A largely helical surface on which glutamates and arginines lie among a few nonpolar side chains poses an awkward chemical problem: a binder must cover the nonpolar groups without leaving the neighbouring charges stripped of water and unpaired. The surface here belonged to a methylated-DNA-protein-cysteine methyltransferase-like protein from Gammaproteobacteria, and the binder was a nanobody. All structures were predicted, and every binding outcome was computed from them rather than measured.

Target sequence: MDGGGARTPVTAKKFTDAARRREMLYAALAQVPAGKVVTYGQLAELAGLGRAARWVGTQLSNLPDDSRLPWHRVINQAGRLSVPEGSESWLEQCQRLRCEGVQVSNGRVSLPRYRWQP

Starting nanobody: QVQLVESGGGLVQAGGSLRLSCAASGFLSSNTILHWYRQAPGKEREWVAAILLGDGLSHYADSVKGRFTISRDNAKNTVYLQMNSLKPEDTAVYYCNVKEFPSGTDYYRYWGQGTQVTVSS

In silico complex, binder last:
């Protein structure tokens, strides 16, 4: 690692750290199996990012439209889909979960039943 | 494997109505979402409405809520978009789009060719 922060441009170091954190997040997300869900906080911990649920939510909201990452398997700690109800993303998340055998009712998923316990 | 043909577009005065049709050739499973999108010249494509074929429930963008209604004729394998109280801002090419999900991470997407709607003031 660098000998000290004073020799490395802060902007360049911060940019590199964010890209590395995104890679860690994506690798963890890719491991969540079909038919299971995780919360944003759980995903952050699985990715080795500590308590970063808000940051995780931001990164997932920025995924490209053609992403094949299973973003649909991530819900909030209340067992709800976090995207706006009735939106295009909400509809897609509901249908993707249903295709995997996850019961979704009014944007709610039973965490006791479906939460992945790796 | 699925082809979509839109029809029913045309020129209409503000305040008027049109009904668009999206006729599908081929099988659409209960895991299908049928969407309507629109694209005005020089603008990005905008989501308008959708129907979940599994439960028959419909959903609408805020900009069209209360004015547009989506419905389905299962016998004709056709989905309709009834557009009432049309505004010049509704002028666009309207596309139907189907997403089918054989699994939660895999999907097939099919687009129609579009139908022009022009609303004059």
């Amino acid at each position: 690692m660098d000998g000290g922060g004073a020799r490395t441009p802060v902007t360049a170091k911060k940019f590199t750290d964010a890209a590395r954190r995104r890679e860690m997040l994506y690798a963890a997300l890719a491991q969540v199996p079909a038919g299971k869900v995780v919360t944003y906080g759980q995903l952050a911990e699985l990715a080795g990012l500590g308590r970063a649920a808000r940051w995780v939510g931001t990164q997932l909201s920025n995924l490209p439209d053609d992403s094949r990452l299973p973003w649909h398997r991530v819900i909030n700690q209340a067992g709800r889909l976090s995207v706006p109800e009735g939106s295009e993303s909400w509809l897609e998340q509901c249908q993707r979960l249903r295709c995997e055998g996850v019961q979704v009712s009014n944007g709610r998923v039973s965490l006791p039943r479906y939460r992945w316990q790796p | 494997q699925v082809q979509l043909v839109e029809s029913g577009g045309g020129l209409v005065q503000a305040g008027g109505s049109l009904r668009l049709s999206c006729a599908a050739s081929g099988f659409l499973s209960s895991n299908t979402i049928l969407h309507w999108y629109r694209q005005a010249p020089g603008k990005e494509r905008e989501w308008v409405a959708a129907i979940l074929l599994g439960d028959g429930l419909s959903h609408y963008a805020d900009s069209v809520k209360g004015r547009f209604t989506i419905s389905r004729d299962n016998a004709k394998n056709t989905v309709y978009l009834q557009m009432n109280s049309l505004k010049p801002e509704d002028t666009a090419v309207y596309y139907c789009n189907v997403k089918e999900f054989p699994s939660g991470t895999d999907y097939y997407r099919y687009w129609g060719q579009g139908t022009q709607v022009t609303v004059s003031s």

Residues are numbered sequentially along each chain, not by an antibody scheme. In each round, a script altered the best design so far, called the incumbent.

## Round 1: position 30

Against the incumbent, asparagine in place of Ser30 won on predicted binding and was carried forward. Both versions of this CDR1 residue only grazed target Gln95, and binder Leu52 lost its packing against that glutamine. The contacts did not explain the gain.

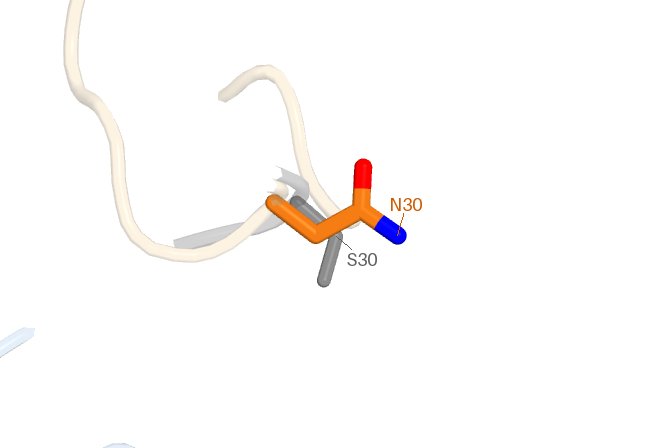
Asparagine in place of Ser30, with no target residue near enough to draw; close-ups show old side chains in gray, new ones in orange and target residues in blue. Each close-up shows one of several predicted models, with close polar atoms joined by dashes; the description keeps to bonds found in a majority of the models.

## Round 2: position 107

With serine in place of Tyr107, the predicted interaction was greatly weakened. The CDR3 tyrosine had brushed target Asp65, Asp66 and Arg96, whereas serine made no lasting contact. Backbone hydrogen bonds appeared elsewhere, but binder Leu52 came away from target Leu91. Losing that nonpolar contact may have mattered more than losing the ring.

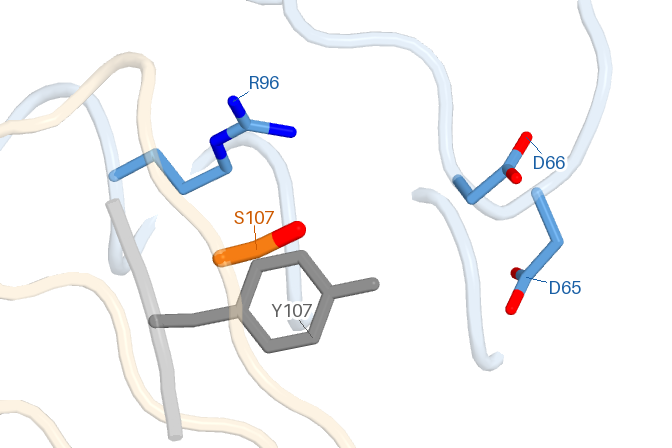
Serine in place of Tyr107, with target Asp65, Asp66 and Arg96.

## Round 3: positions 31, 35 and 109

Serine in place of Asn31, arginine in place of His35 and valine in place of Arg109 together made predicted binding far worse. The variant could not be placed reliably on the target. In CDR1, Asn31 had rested against target Cys99 and His35 had skimmed target Glu88, while Arg109 in CDR3 had formed a salt bridge with target Asp65. Valine cannot form such a pair, but no one change could be blamed.

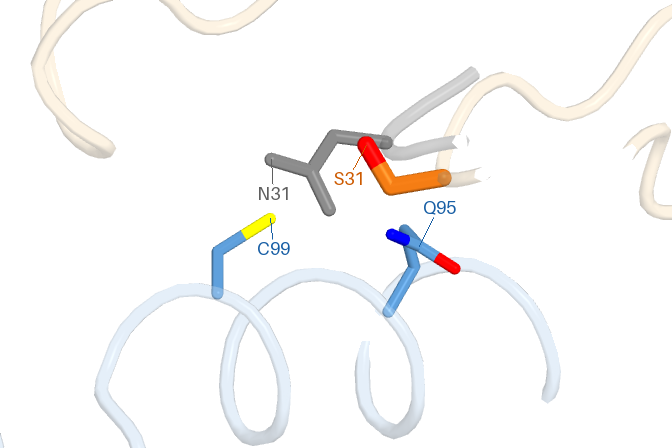
Serine in place of Asn31, laid onto the incumbent's pose, with target Gln95 and Cys99.

## Round 4: position 52

Set against the incumbent, methionine in place of Leu52 improved predicted binding and was kept. The CDR2 leucine had lain against target Leu91, and methionine covered both Leu91 and Gln95. Binder Gly104 also gained a backbone hydrogen bond to target His72. Being longer, unbranched and flexible, methionine may have settled more easily along the helix while preserving the nonpolar contact.

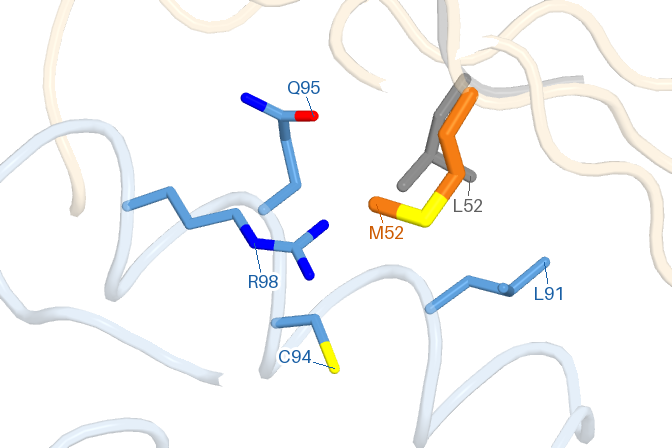
Methionine in place of Leu52, with target Leu91, Cys94, Gln95 and Arg98.

## Round 5: position 54

In the variant with aspartate in place of Gly54, the modelled interaction was weakened. The CDR2 glycine had made no persistent contact. Aspartate formed a salt bridge with target Arg98, but framework Trp47 lost its contact with target Leu91. Since binder Asp55 already paired with that arginine, the extra charge probably added too little to offset the lost packing.

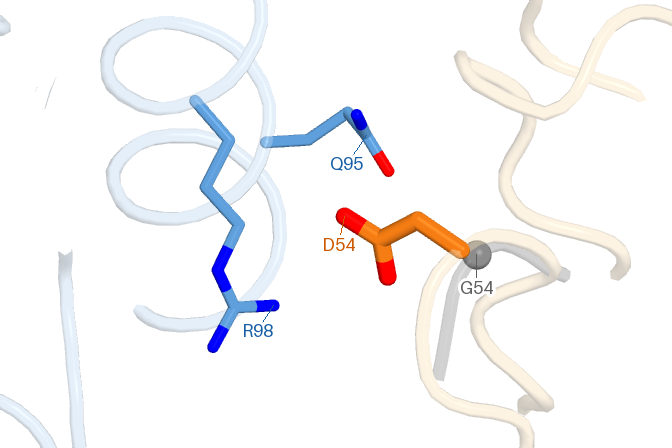
Aspartate in place of Gly54, with target Gln95 and Arg98.

## Round 6: positions 101, 105 and 107

Tyrosine in place of Phe101, valine in place of Thr105 and alanine in place of Tyr107, all in CDR3, improved predicted binding and entered the incumbent together. Tyr101 kept the phenylalanine's packing against target Glu92, Gln95 and Arg96, extended it to Cys99 and hydrogen-bonded to Glu92. Val105 and Ala107 touched the target only lightly, giving up their predecessors' firmer contacts with target Pro70 and Arg68, respectively. Binder Arg109 gained a salt bridge with target Glu88.

A hydroxyl beside a carboxylate was a plausible source of the gain, although its effect was not isolated. Position 107 evidently did not need a ring in this setting.

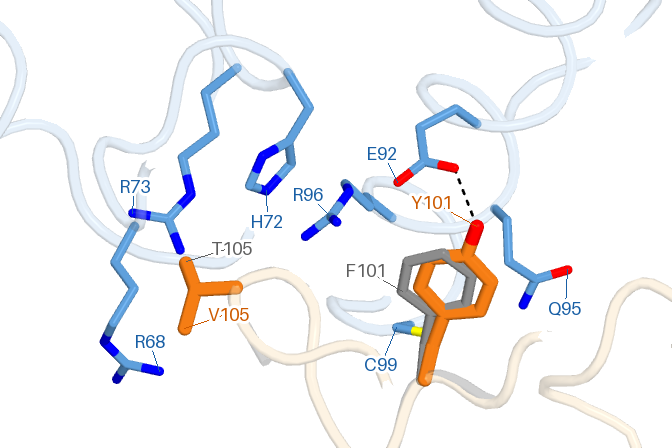
Tyrosine in place of Phe101 and valine in place of Thr105, with target Arg68, His72, Arg73, Glu92, Gln95, Arg96 and Cys99.

## Round 7: position 101

Against the incumbent, alanine in place of Tyr101 lost heavily on predicted binding. No dependable binding arrangement emerged. A methyl group could neither span the target helix from Glu92 to Cys99 nor hydrogen-bond to Glu92, which suggested that the ring had served as an anchor.

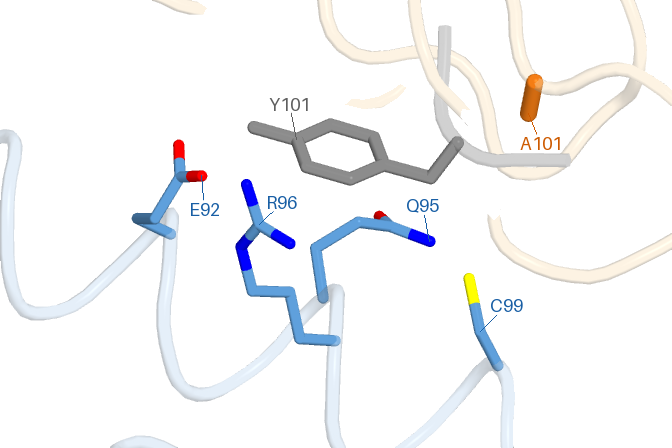
Alanine in place of Tyr101, laid onto the incumbent's pose, with target Glu92, Gln95, Arg96 and Cys99.

## Round 8: position 55

With tyrosine in place of Asp55, the computed interaction was much weaker, and the nanobody's placement became uncertain. The CDR2 aspartate had formed a salt bridge with target Arg98. A bulky neutral ring presumably could not stand in for that complementary charge.

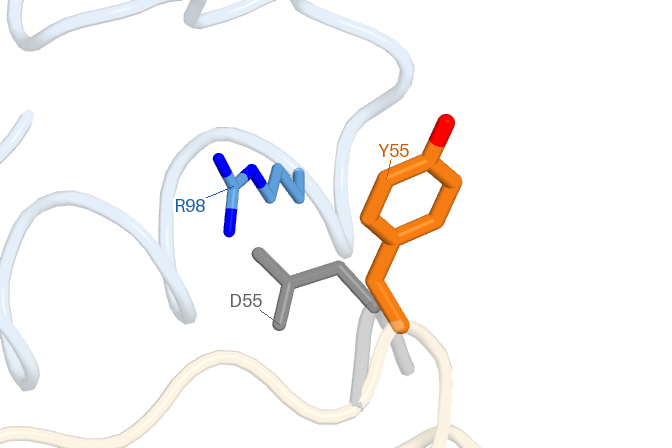
Tyrosine in place of Asp55, laid onto the incumbent's pose, with target Arg98.

## Round 9: positions 31, 32 and 50

Leucine in place of Asn31, histidine in place of Thr32 and leucine in place of Ala50 sharply worsened predicted binding, leaving no trustworthy model of the complex. Asn31 had lain against target Cys99, while Thr32 in CDR1 and Ala50 in CDR2 had grazed target Gln95 and Leu91, respectively. Larger side chains may have crowded the helix, but the changes were not tested separately.

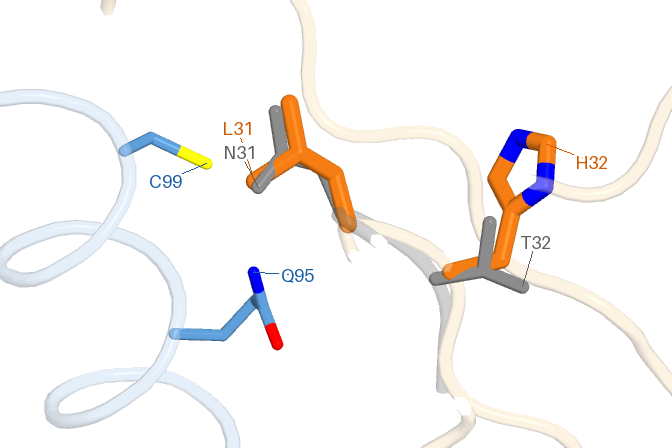
Leucine in place of Asn31 and histidine in place of Thr32, laid onto the incumbent's pose, with target Gln95 and Cys99.

## Round 10: position 101

Compared with the incumbent, glutamate in place of Tyr101 fell far behind in predicted binding. No reliable complex was obtained. Glutamate lacked the ring's broad face, and although target Arg96 offered a possible partner, the new charge may have been repelled by target Glu92, which had accepted the tyrosine's hydrogen bond.

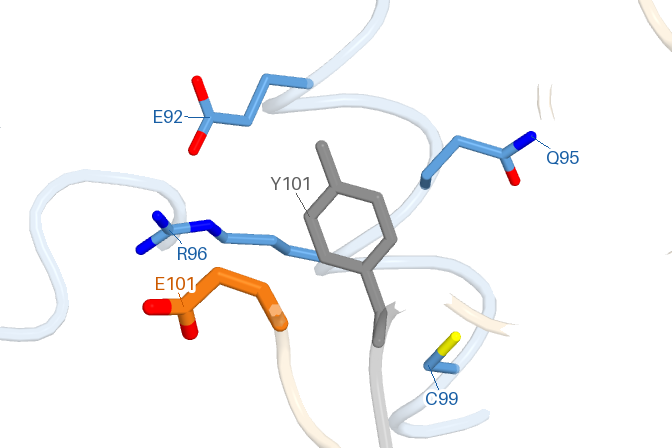
Glutamate in place of Tyr101, with target Glu92, Gln95, Arg96 and Cys99.

## Round 11: positions 52, 103 and 104

With tryptophan in place of Met52, threonine in place of Ser103 and alanine in place of Gly104, the predicted interaction was greatly weakened. Tryptophan kept the contacts with target Leu91 and Gln95 and reached Cys94 and Arg98, but binder Asp55 lost its salt bridge to Arg98. In CDR3, Thr103 lost the serine's light touch on target Cys99. Ala104 pressed against target His72, Arg96 and Glu100, keeping the backbone hydrogen bond to Arg96 but not that to His72. Added bulk may have displaced useful polar pairings, though the responsible change was unresolved.

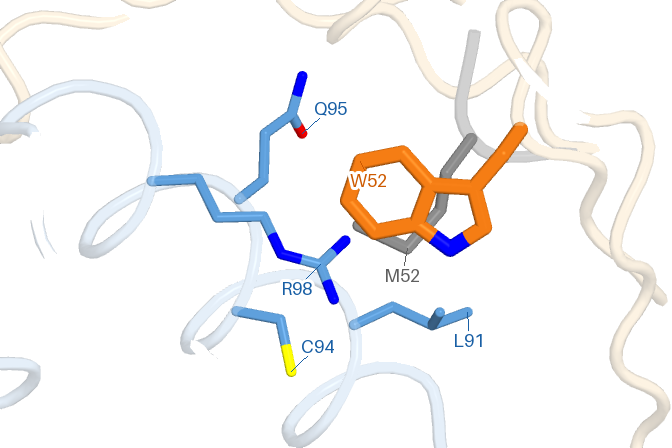
Tryptophan in place of Met52, with target Leu91, Cys94, Gln95 and Arg98.

## Round 12: positions 33, 59 and 104

Tryptophan in place of Ile33, isoleucine in place of His59 and leucine in place of Gly104 made predicted binding much worse. In CDR1, Trp33 widened the isoleucine's contact with target Leu91 and Gln95 to include Trp90 and Cys94, and hydrogen-bonded to the Leu91 backbone. In CDR2, Ile59 kept target Trp90 but left Leu91 for Glu85 and Gly86. Leu104 traded the glycine's backbone hydrogen bonds for packing against target Cys99 and Glu100. Framework Tyr37 and Trp47 both lost hold of target Glu88, suggesting that the combined changes had shifted the nanobody.

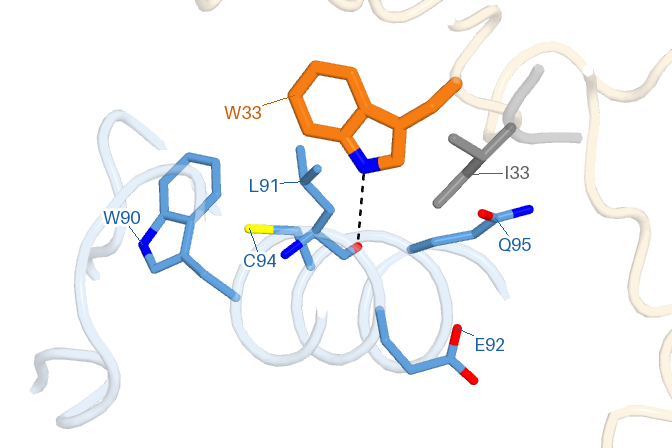
Tryptophan in place of Ile33, with target Trp90, Leu91, Glu92, Cys94 and Gln95.

## Round 13: position 101

Against the incumbent, asparagine in place of Tyr101 lost by a wide margin on predicted binding, with no settled placement on the target. An amide can donate hydrogen bonds, but this one was probably too short to reproduce the bond to target Glu92 or cover the helix. Since phenylalanine had supported a complex earlier, the ring appeared more important than polarity.

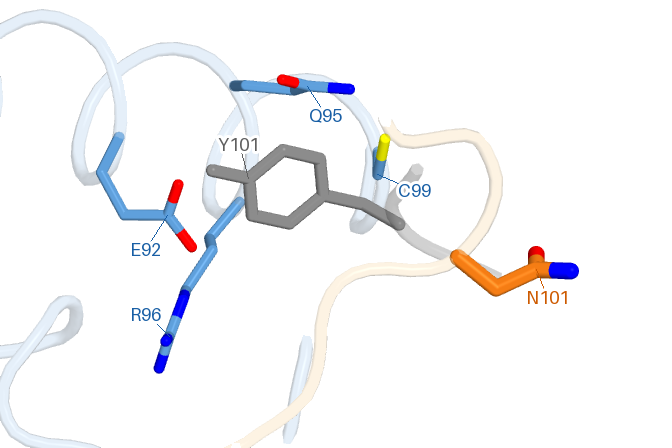
Asparagine in place of Tyr101, with target Glu92, Gln95, Arg96 and Cys99.

## Round 14: position 104

In the variant with phenylalanine in place of Gly104, the modelled interaction was much weakened. The backbone hydrogen bonds to target His72 and Arg96 disappeared, and the ring only brushed target Arg96 and Glu100. Binder His59 gained contact with target Gly86, to no net benefit. Glycine's lack of a side chain had probably let CDR3 approach closely.

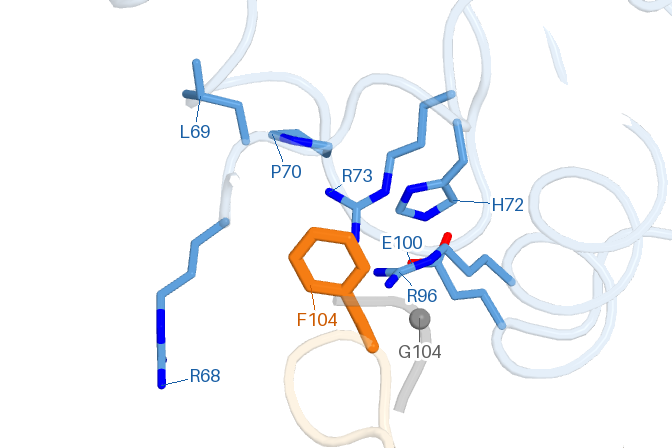
Phenylalanine in place of Gly104, with target Arg68, Leu69, Pro70, His72, Arg73, Arg96 and Glu100.

## Round 15: position 99

Tyrosine in place of Lys99 greatly worsened predicted binding, and no credible complex was found. The CDR3 lysine had formed a salt bridge with target Glu92 while lying near the like charge of target Arg96. Any relief of that repulsion was apparently outweighed by the lost ion pair or the ring's bulk.

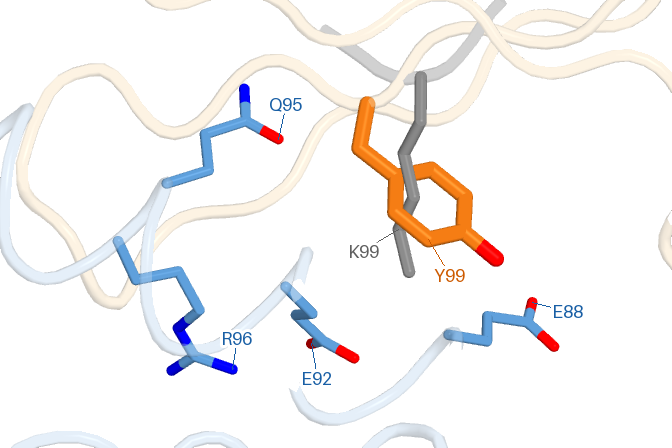
Tyrosine in place of Lys99, with target Glu88, Glu92, Gln95 and Arg96.

## Round 16: positions 28, 52 and 106

Relative to the incumbent, threonine in place of Leu28, leucine in place of Met52 and glutamate in place of Asp106 fared far worse in predicted binding. CDR1 position 28 still made no regular contact, Leu52 covered target Leu91 and Gln95 as methionine had, and Glu106 in CDR3 kept the salt bridge to target Arg68. Binder Tyr101 lost target Cys99, while binder His59 and Val105 gained target Gly86 and Pro70, respectively. The direction agreed with round 4, but these modest shifts did not explain so large a loss.

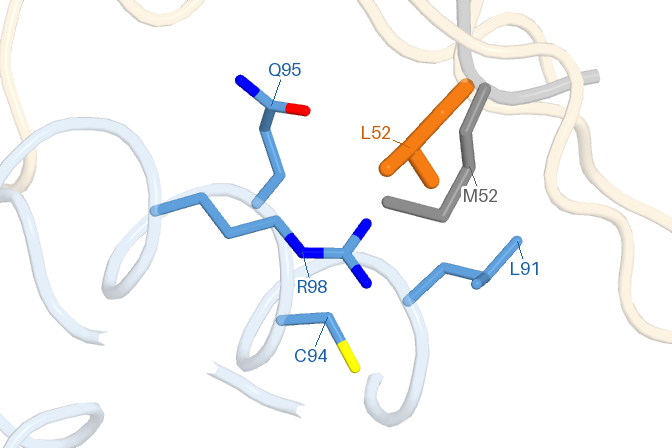
Leucine in place of Met52, with target Leu91, Cys94, Gln95 and Arg98.

## Round 17: position 104

With threonine in place of Gly104, the predicted interaction was greatly weakened. Threonine hydrogen-bonded to target Arg73 and Glu100 and lay against Cys99 and Glu100. However, the backbone bonds to target His72 and Arg96 were lost, as was binder Tyr101's contact with target Cys99. Even a side chain that found partners seemed unable to replace glycine's close backbone approach.

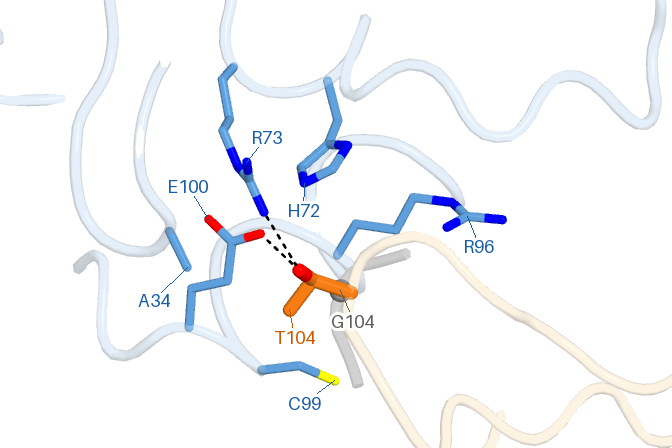
Threonine in place of Gly104, with target Ala34, His72, Arg73, Arg96, Cys99 and Glu100.

## The final design and the site's preferences

The best design was that of round 6, carrying Asn30, Met52, Tyr101, Val105 and Ala107. Its interface was modelled with confidence, and its predicted binding was far better than that of the starting nanobody.

Final nanobody: QVQLVESGGGLVQAGGSLRLSCAASGFLSNNTILHWYRQAPGKEREWVAAIMLGDGLSHYADSVKGRFTISRDNAKNTVYLQMNSLKPEDTAVYYCNVKEYPSGVDAYRYWGQGTQVTVSS

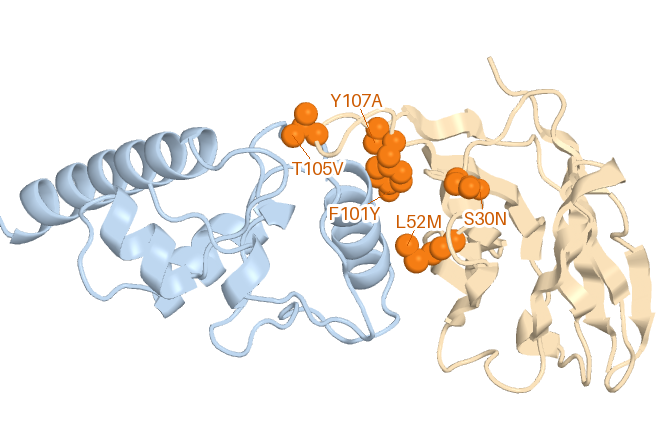
The final complex, with the target in pale blue, the binder in pale orange and side chains that differ from the start as orange spheres.

The predictions favored an aromatic ring at binder position 101, lying along the target helix from Glu92 to Cys99, with tyrosine able to add a hydrogen bond. They favored flexible, nonpolar methionine at position 52, which joined binder Ile33, Trp47 and His59 around target Leu91. At position 104 they favored glycine, whose backbone bonded to target His72 and Arg96.

Complementary charges completed the modelled interface. Changes at single positions supported keeping binder Asp55 opposite target Arg98 and binder Lys99 opposite target Glu92. Binder Asp106 paired with target Arg68, and binder Tyr37 and Arg109 with target Glu88, although their individual worth was not established.

The predictions disfavored small or acidic replacements for the ring at 101, every side chain tried at 104, tyrosine at 55 or 99, and an extra acid at 54. Tryptophan at 33 or 52 also fared poorly, though only tested alongside other changes. Overall, they favored preserving the packing around target Leu91, the existing ion pairs and the close approach of CDR3 over adding contacts at their expense.